Interviewer: The target is a tellurite resistance TerB family protein from a Paracoccaceae bacterium: MSEEKIELTHLTAQDSLVGIMLGAMVSDNSEARRESDYIYFFVRHLPVFSGYDEKRIPALKELITGTIKVENGYTVYFRLVLKALKPEFHKLAYLLASVVTFSDQQFKFDEFGFLNLLKEELDIDPEMANKIKLVTQIYNDT

The starting nanobody, numbered sequentially along its chain, is: QVQLQESGGGLVQPGGSLRLSCAASGTIHRKSVLGWYRQAPGKERELVASIAGDGDTLYAESVEGRFTISRDNVKNTLYLQMNSLKPEDTAMYYCRDWLRNSWGQGTQVTVSS

Computed backbone of the complex, before any changes:
Amino acid sequence: MSEEKIELTHLTAQDSLVGIMLGAMVSDNSEARRESDYIYFFVRHLPVFSGYDEKRIPALKELITGTIKVENGYTVYFRLVLKALKPEFHKLAYLLASVVTFSDQQFKFDEFGFLNLLKEELDIDPEMANKIKLVTQIYNDT
Amino acid sequence: QVQLQESGGGLVQPGGSLRLSCAASGTIHRKSVLGWYRQAPGKERELVASIAGDGDTLYAESVEGRFTISRDNVKNTLYLQMNSLKPEDTAMYYCRDWLRNSWGQGTQVTVSS
Repeated sequence: MSEEKIELTHLTAQDSLVGIMLGAMVSDNSEARRESDYIYFFVRHLPVFSGYDEKRIPALKELITGTIKVENGYTVYFRLVLKALKPEFHKLAYLLASVVTFSDQQFKFDEFGFLNLLKEELDIDPEMANKIKLVTQIYNDT
Repeated sequence: QVQLQESGGGLVQPGGSLRLSCAASGTIHRKSVLGWYRQAPGKERELVASIAGDGDTLYAESVEGRFTISRDNVKNTLYLQMNSLKPEDTAMYYCRDWLRNSWGQGTQVTVSS
């Protein structure tokens, strides 16, 4: 079989956004069906994902999970996944990751670690990060 | 590999204070989140406090206002200042580095009533 594989070294901008959401989902050591459903909902409905082949998501998830579980895996993951992400999408990426993690469980170390590292790597302004946190809390409170 | 070692535990009376330290054998990534967990006998390990690379902190409700987490990236050391200690704070305390997914071996804190 010589078909081209999906590789983290050759992600598109859309793959980067999906990869950020997948990393957020994997970071809490659970794969709750609800979190997966949010990722597919966003891919199907947000204009930024127009034309995106959602069949790529399972393969990306497998690659990201494998990358994260090795020593220093999050460092490699962030370097590769953020490579194609344009600055104009940094706030959207942080918002999507925050929603996927359901930040109402803010006292979970893994989610705090992932979101804080993402915030710093994307250079998210503290005021904007606080606004996103508030929106996510309102969303999760129903 | 970076190893984490806690110290500063001991026996203290209710209302007393202790300062825990967690020394790393190498460089802790400055952007990693560090945390303190505790485990009382027969209970699950629970998060007590965490601190991000930019200084942002998170505390368990049961310790907020009494405990202060801090980090020194130059010394590669994590601290937990514990004030107004209560018998229910009695536990083995562990430090953790999120990015490396590494744990210390623990230091015992006992608050006698």

How does it sit?

Designer: All structures and binding outcomes here are computed, not measured. The nanobody covers a largely helical patch. Its V33, Y37, L47, S50 and L58 gather around the target's F107, F109 and F112, while its W98 lies over the target's G113 and neighboring residues. Binder K31, D54 and R96 form salt bridges with target E121, K119 and D110, respectively.

Interviewer: What happens with S50Y in CDR2 and D97L in CDR3?

Designer: Predicted affinity is far lower. S50 sits against the target's F109 and F112, where tyrosine may not fit, while D97 has no stable contact. The variant has no reliable pose, so crowding is only an inference.

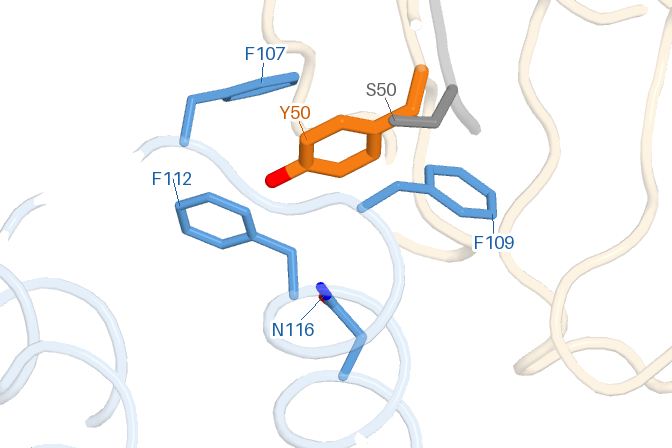
S50Y is shown near target F109 and F112, with the old side chain gray, the new one orange and target residues blue. Dashes in these pictures mark polar contacts in a single prediction; the description keeps to bonds found in a majority of the models.

Interviewer: And V33A with L34F, both in CDR1?

Designer: Computed binding goes down sharply, and placement becomes uncertain. Alanine could give up valine's packing on target F109, F112 and G113. L34 only grazes the target, so a ring there might instead disturb the nanobody itself.

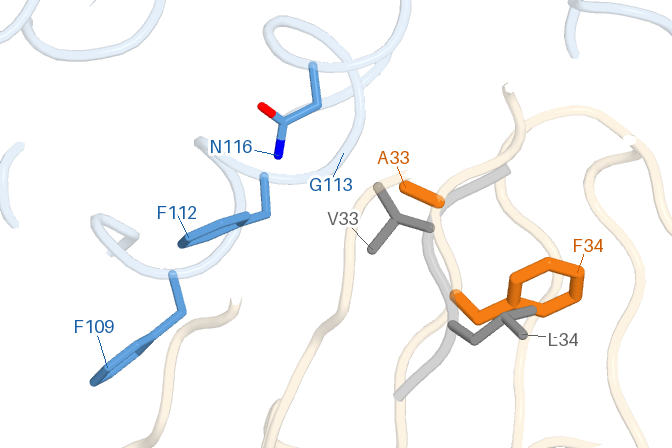
V33A and L34F appear with target F109, F112 and G113.

Interviewer: How about D54Y and T57W in CDR2?

Designer: That variant ranks far lower. Position 54 trades its salt bridge with target K119 for packing on E120, while 57 still just brushes target F112. Losing the charge pair is a plausible cost.

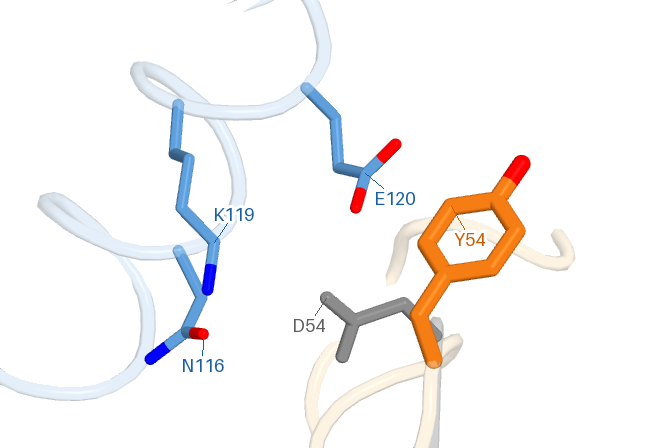
D54Y is drawn beside target N116, K119 and E120.

Interviewer: What about D54W with R96D in CDR3?

Designer: The pair is predicted to be severely damaging, and no dependable pose emerges. Both edits remove salt bridge partners, and aspartate at 96 could repel the target's D110.

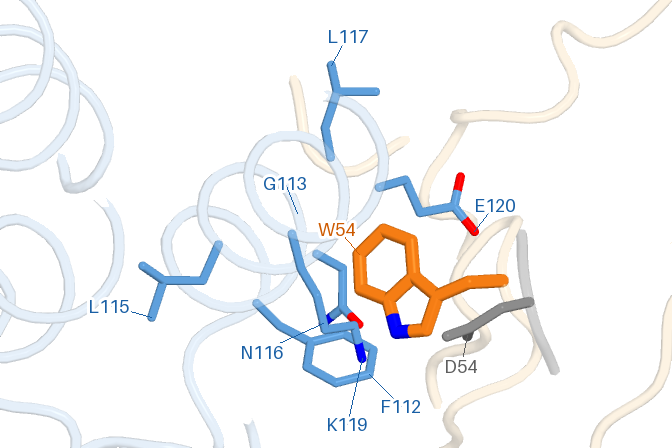
D54W is overlaid on the earlier design's pose, near target N116, K119 and E120.

Interviewer: And H29S with L34I in CDR1?

Designer: Predicted affinity is higher, and this becomes the working design. The edited residues don't explain it: 29 still lacks steady contact, and 34 still grazes target F109. Nearby, binder R30 now packs against target E120, V33 reaches target N116, and K31 gains a backbone hydrogen bond there, although A60 and L99 lose contacts. The loop may settle differently.

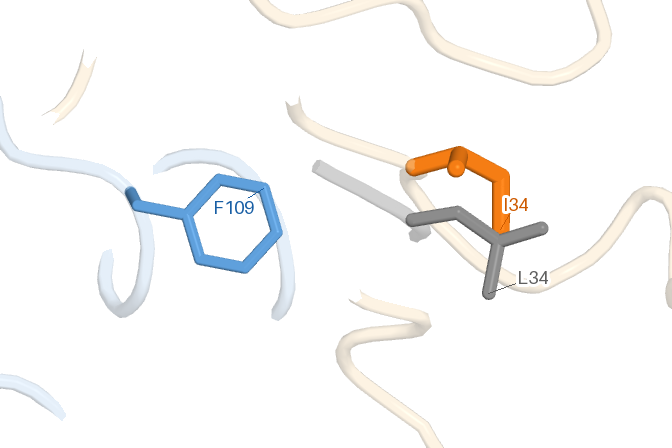
L34I is shown with target F109.

Interviewer: What do I34L and the CDR3 edit W98F do?

Designer: Computed binding goes down. Phenylalanine keeps most of tryptophan's packing but loses target F109 and the hydrogen bond to D110. With leucine restored at 34, the variant also lacks R30's contacts with target E120 and K31's bond to N116. Either edit could contribute.

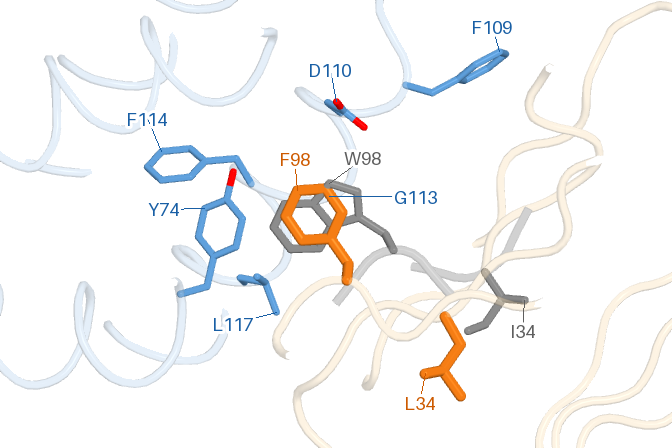
W98F and I34L appear with target Y74, F109, D110 and F114.

Interviewer: How does K31I in CDR1 fare with W98Y?

Designer: It is computed to be strongly unfavorable. Isoleucine still touches target E120 but gives up lysine's contacts with N116 and L117 and its salt bridge to E121. Tyrosine hydrogen bonds to the target's Y74 and D110 backbone, yet loses F109. Those bonds apparently cannot compensate.

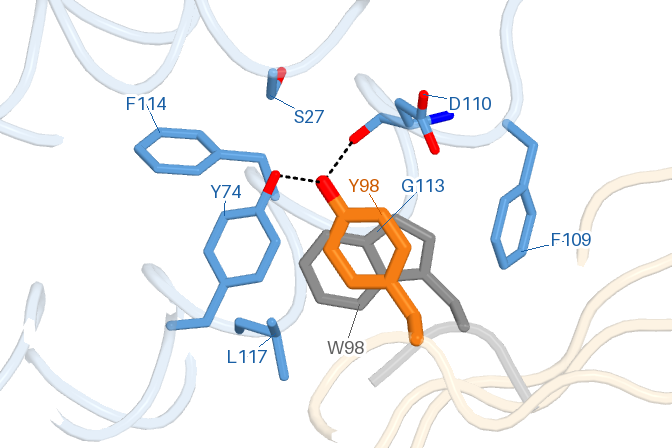
W98Y is drawn among target Y74, F109, D110 and L117.

Interviewer: And V33T in CDR1 with N58 replacing leucine in CDR2, written L58N?

Designer: This ranks higher and becomes the working design, keeping H29S and L34I. Threonine, similar to valine in shape, still meets target F109, F112 and G113, and asparagine retains F107 and F112. Binder A60 and L99 regain their contacts, and R100 hydrogen bonds to target N72, while CDR1 loses its added packing and backbone bond. A small repositioning may help, but neither edit can be credited alone.

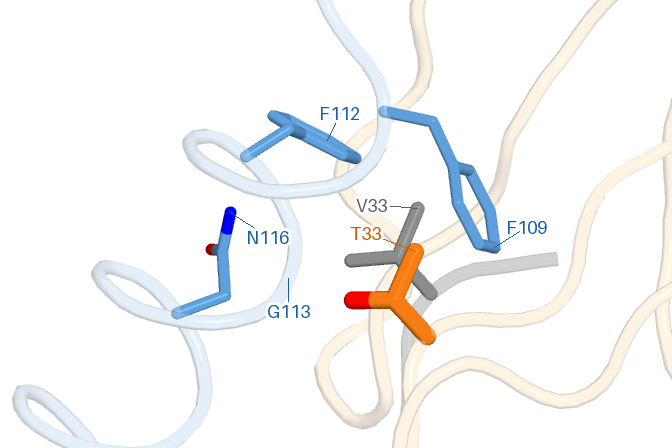
V33T is shown against target F109, F112 and G113.

Interviewer: What about S50F and D54Y in CDR2?

Designer: Predicted affinity is much lower. Phenylalanine adds target F107, but binder T33 and A52 lose F112, as though the ring props the surfaces apart. Tyrosine again exchanges the bridge to target K119 for packing on E120.

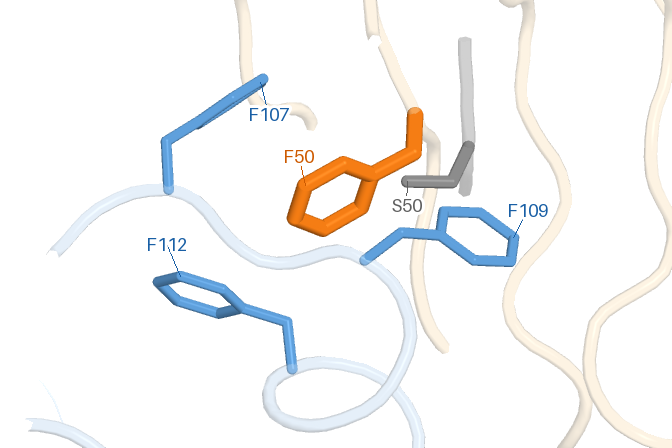
S50F appears beside target F107, F109 and F112.

Interviewer: And D56T with N58L, in the same loop?

Designer: They are predicted to be tolerated, ranking about the same, so the working design stays. Position 56 keeps target F112, and 58 keeps F107 and F112, although binder A60 loses F107. This edge seems to accept either a polar or a hydrophobic residue at 58.

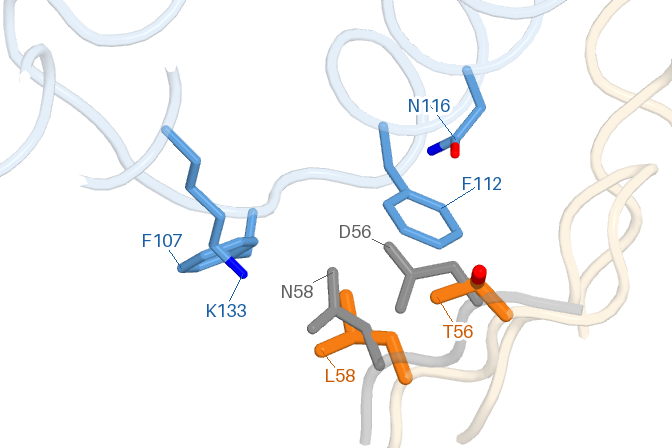
N58L and D56T are drawn with target F107 and F112.

Interviewer: How about G35Y in CDR1 and R100Y in CDR3?

Designer: Computed binding goes down steeply. Where glycine hardly met target F109, tyrosine reaches D110 and the G113 backbone. The pose shifts, and binder T33 loses target F109 and F112, suggesting too little room. Position 100 also loses its hydrogen bond to target N72.

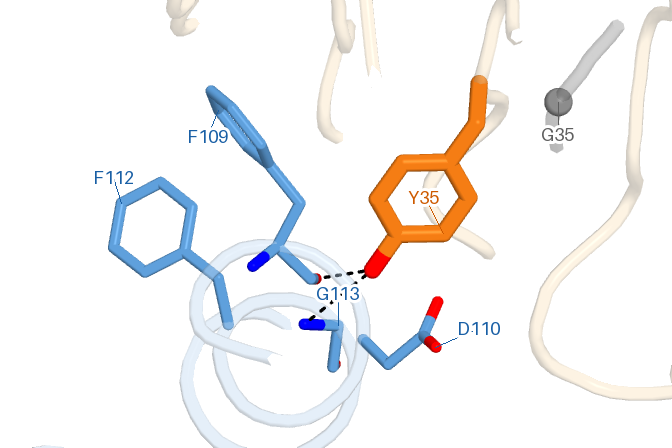
G35Y is shown near target F109, D110 and G113.

Interviewer: What happens with D56E and N58S in CDR2?

Designer: The variant ranks far lower. Glutamate leaves target F112 for a salt bridge with K119, and serine, perhaps too short, loses F107 and F112. The nanobody moves, and its K31 loses target L117, E120 and E121. The new charge pair seems poor compensation.

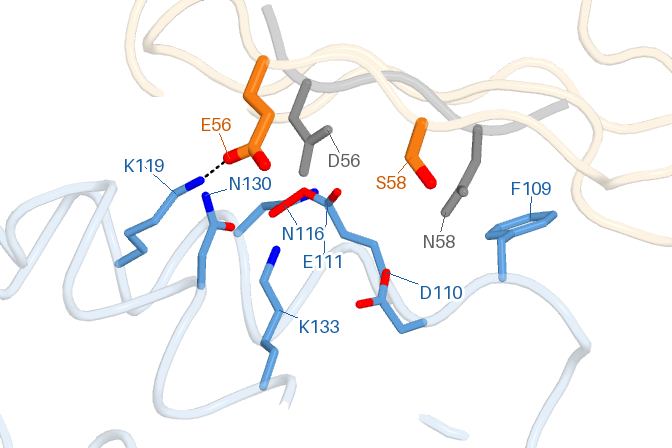
D56E and N58S appear with target F109, N116 and K119.

Interviewer: And A52M with Y59P, also in CDR2?

Designer: Together they are computed to be highly unfavorable, with no trustworthy pose. Alanine fits against target F112 and N116, where methionine may be too large. Y59 only skims target F107, but proline could distort the binder's backbone.

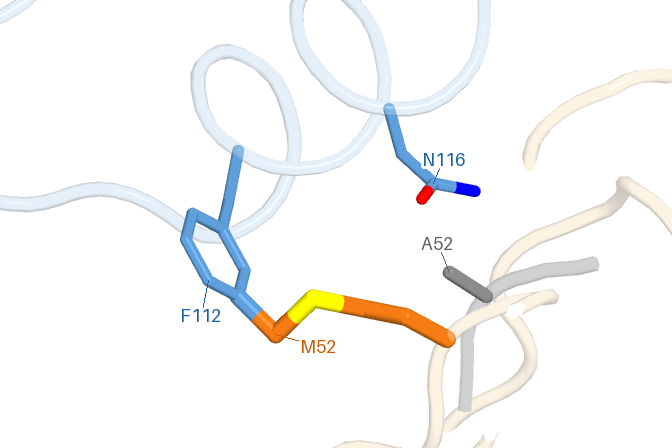
A52M is drawn beside target F112 and N116.

Interviewer: What about K31V with W98Y?

Designer: Predicted affinity is far lower, and the new contacts cannot be placed reliably. Valine cannot reproduce lysine's salt bridge to target E121, and tyrosine offers less surface than tryptophan. Their separate costs remain unresolved.

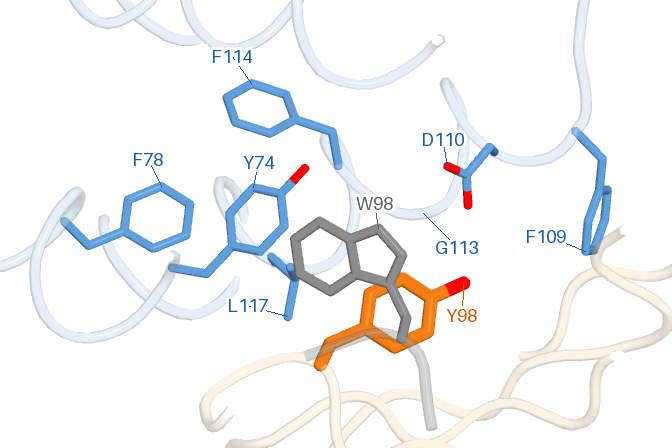
W98Y is shown with target Y74, F109, D110 and F114.

Interviewer: How do Y59W in CDR2 and L99Y in CDR3 fare?

Designer: They rank lower. Position 59 remains marginal to target F107. At 99, tyrosine gives up leucine's contact with target Y74, meeting T75 and L117 instead and hydrogen bonding to T75. These contacts don't clearly explain the decline.

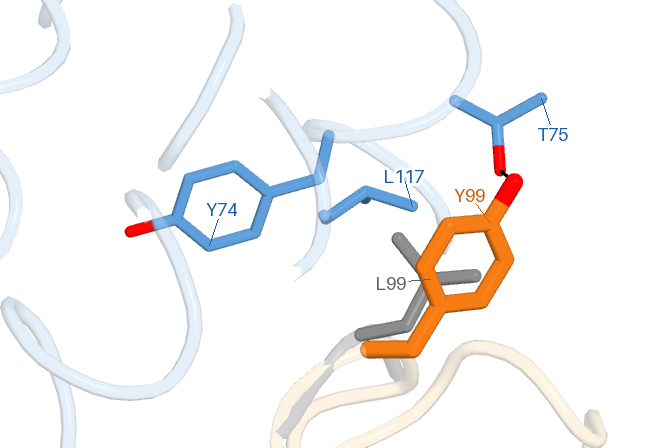
L99Y appears near target Y74, T75 and L117.

Interviewer: And A52T with N58D in CDR2?

Designer: That pair is predicted to be very damaging, leaving the pose unresolved. Branched threonine may crowd alanine's place against target F112 and N116, while aspartate would put a charge where asparagine meets the target's F107 and F112 rings.

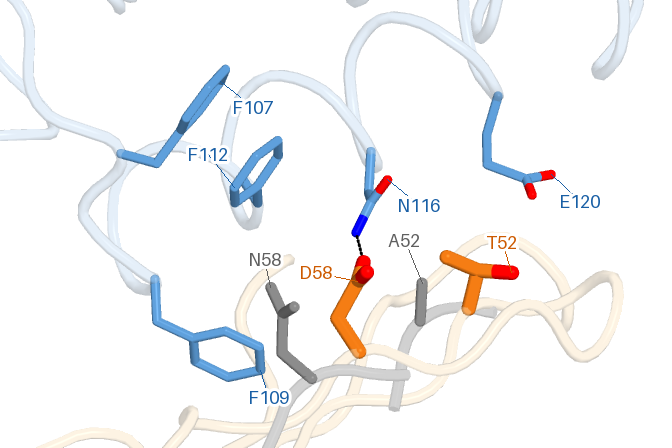
A52T and N58D are drawn with target F107, F112 and N116.

Interviewer: Which design ranks highest overall?

Designer: The one carrying H29S, V33T, L34I and L58N. It ranks higher than the start and has a confidently predicted interface: QVQLQESGGGLVQPGGSLRLSCAASGTISRKSTIGWYRQAPGKERELVASIAGDGDTNYAESVEGRFTISRDNVKNTLYLQMNSLKPEDTAMYYCRDWLRNSWGQGTQVTVSS

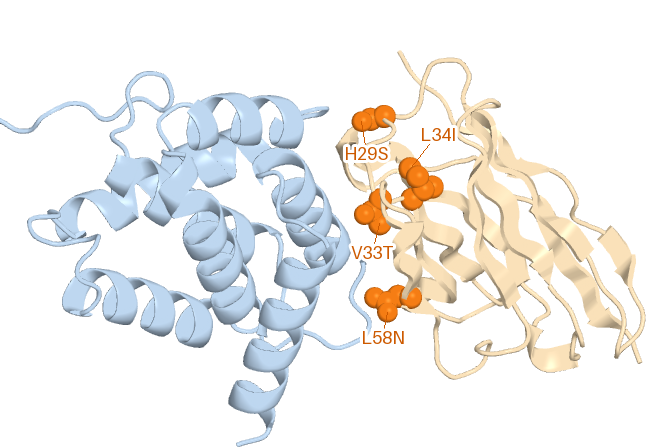
The whole complex shows the target in pale blue, the binder in pale orange and the side chains changed from the start as orange spheres.

Interviewer: What does this target want from a binder?

Designer: The predictions favor close coverage of the target's F107, F109 and F112. On the binder, that means framework Y37 and L47, compact threonine or valine at 33, and small residues at 35, 50 and 52. Asparagine and leucine both suit 58. Tryptophan is preferred at 98, spanning target Y74, F109, F114 and L117, while binder K31, D54 and R96 supply charges complementary to target E121, K119 and D110.

Because the edits come in pairs, these individual preferences are inferences. Still, the predictions argue against enlarging the small residues, shrinking W98, putting serine or aspartate at 58, or trading those salt bridges for hydrophobic contact.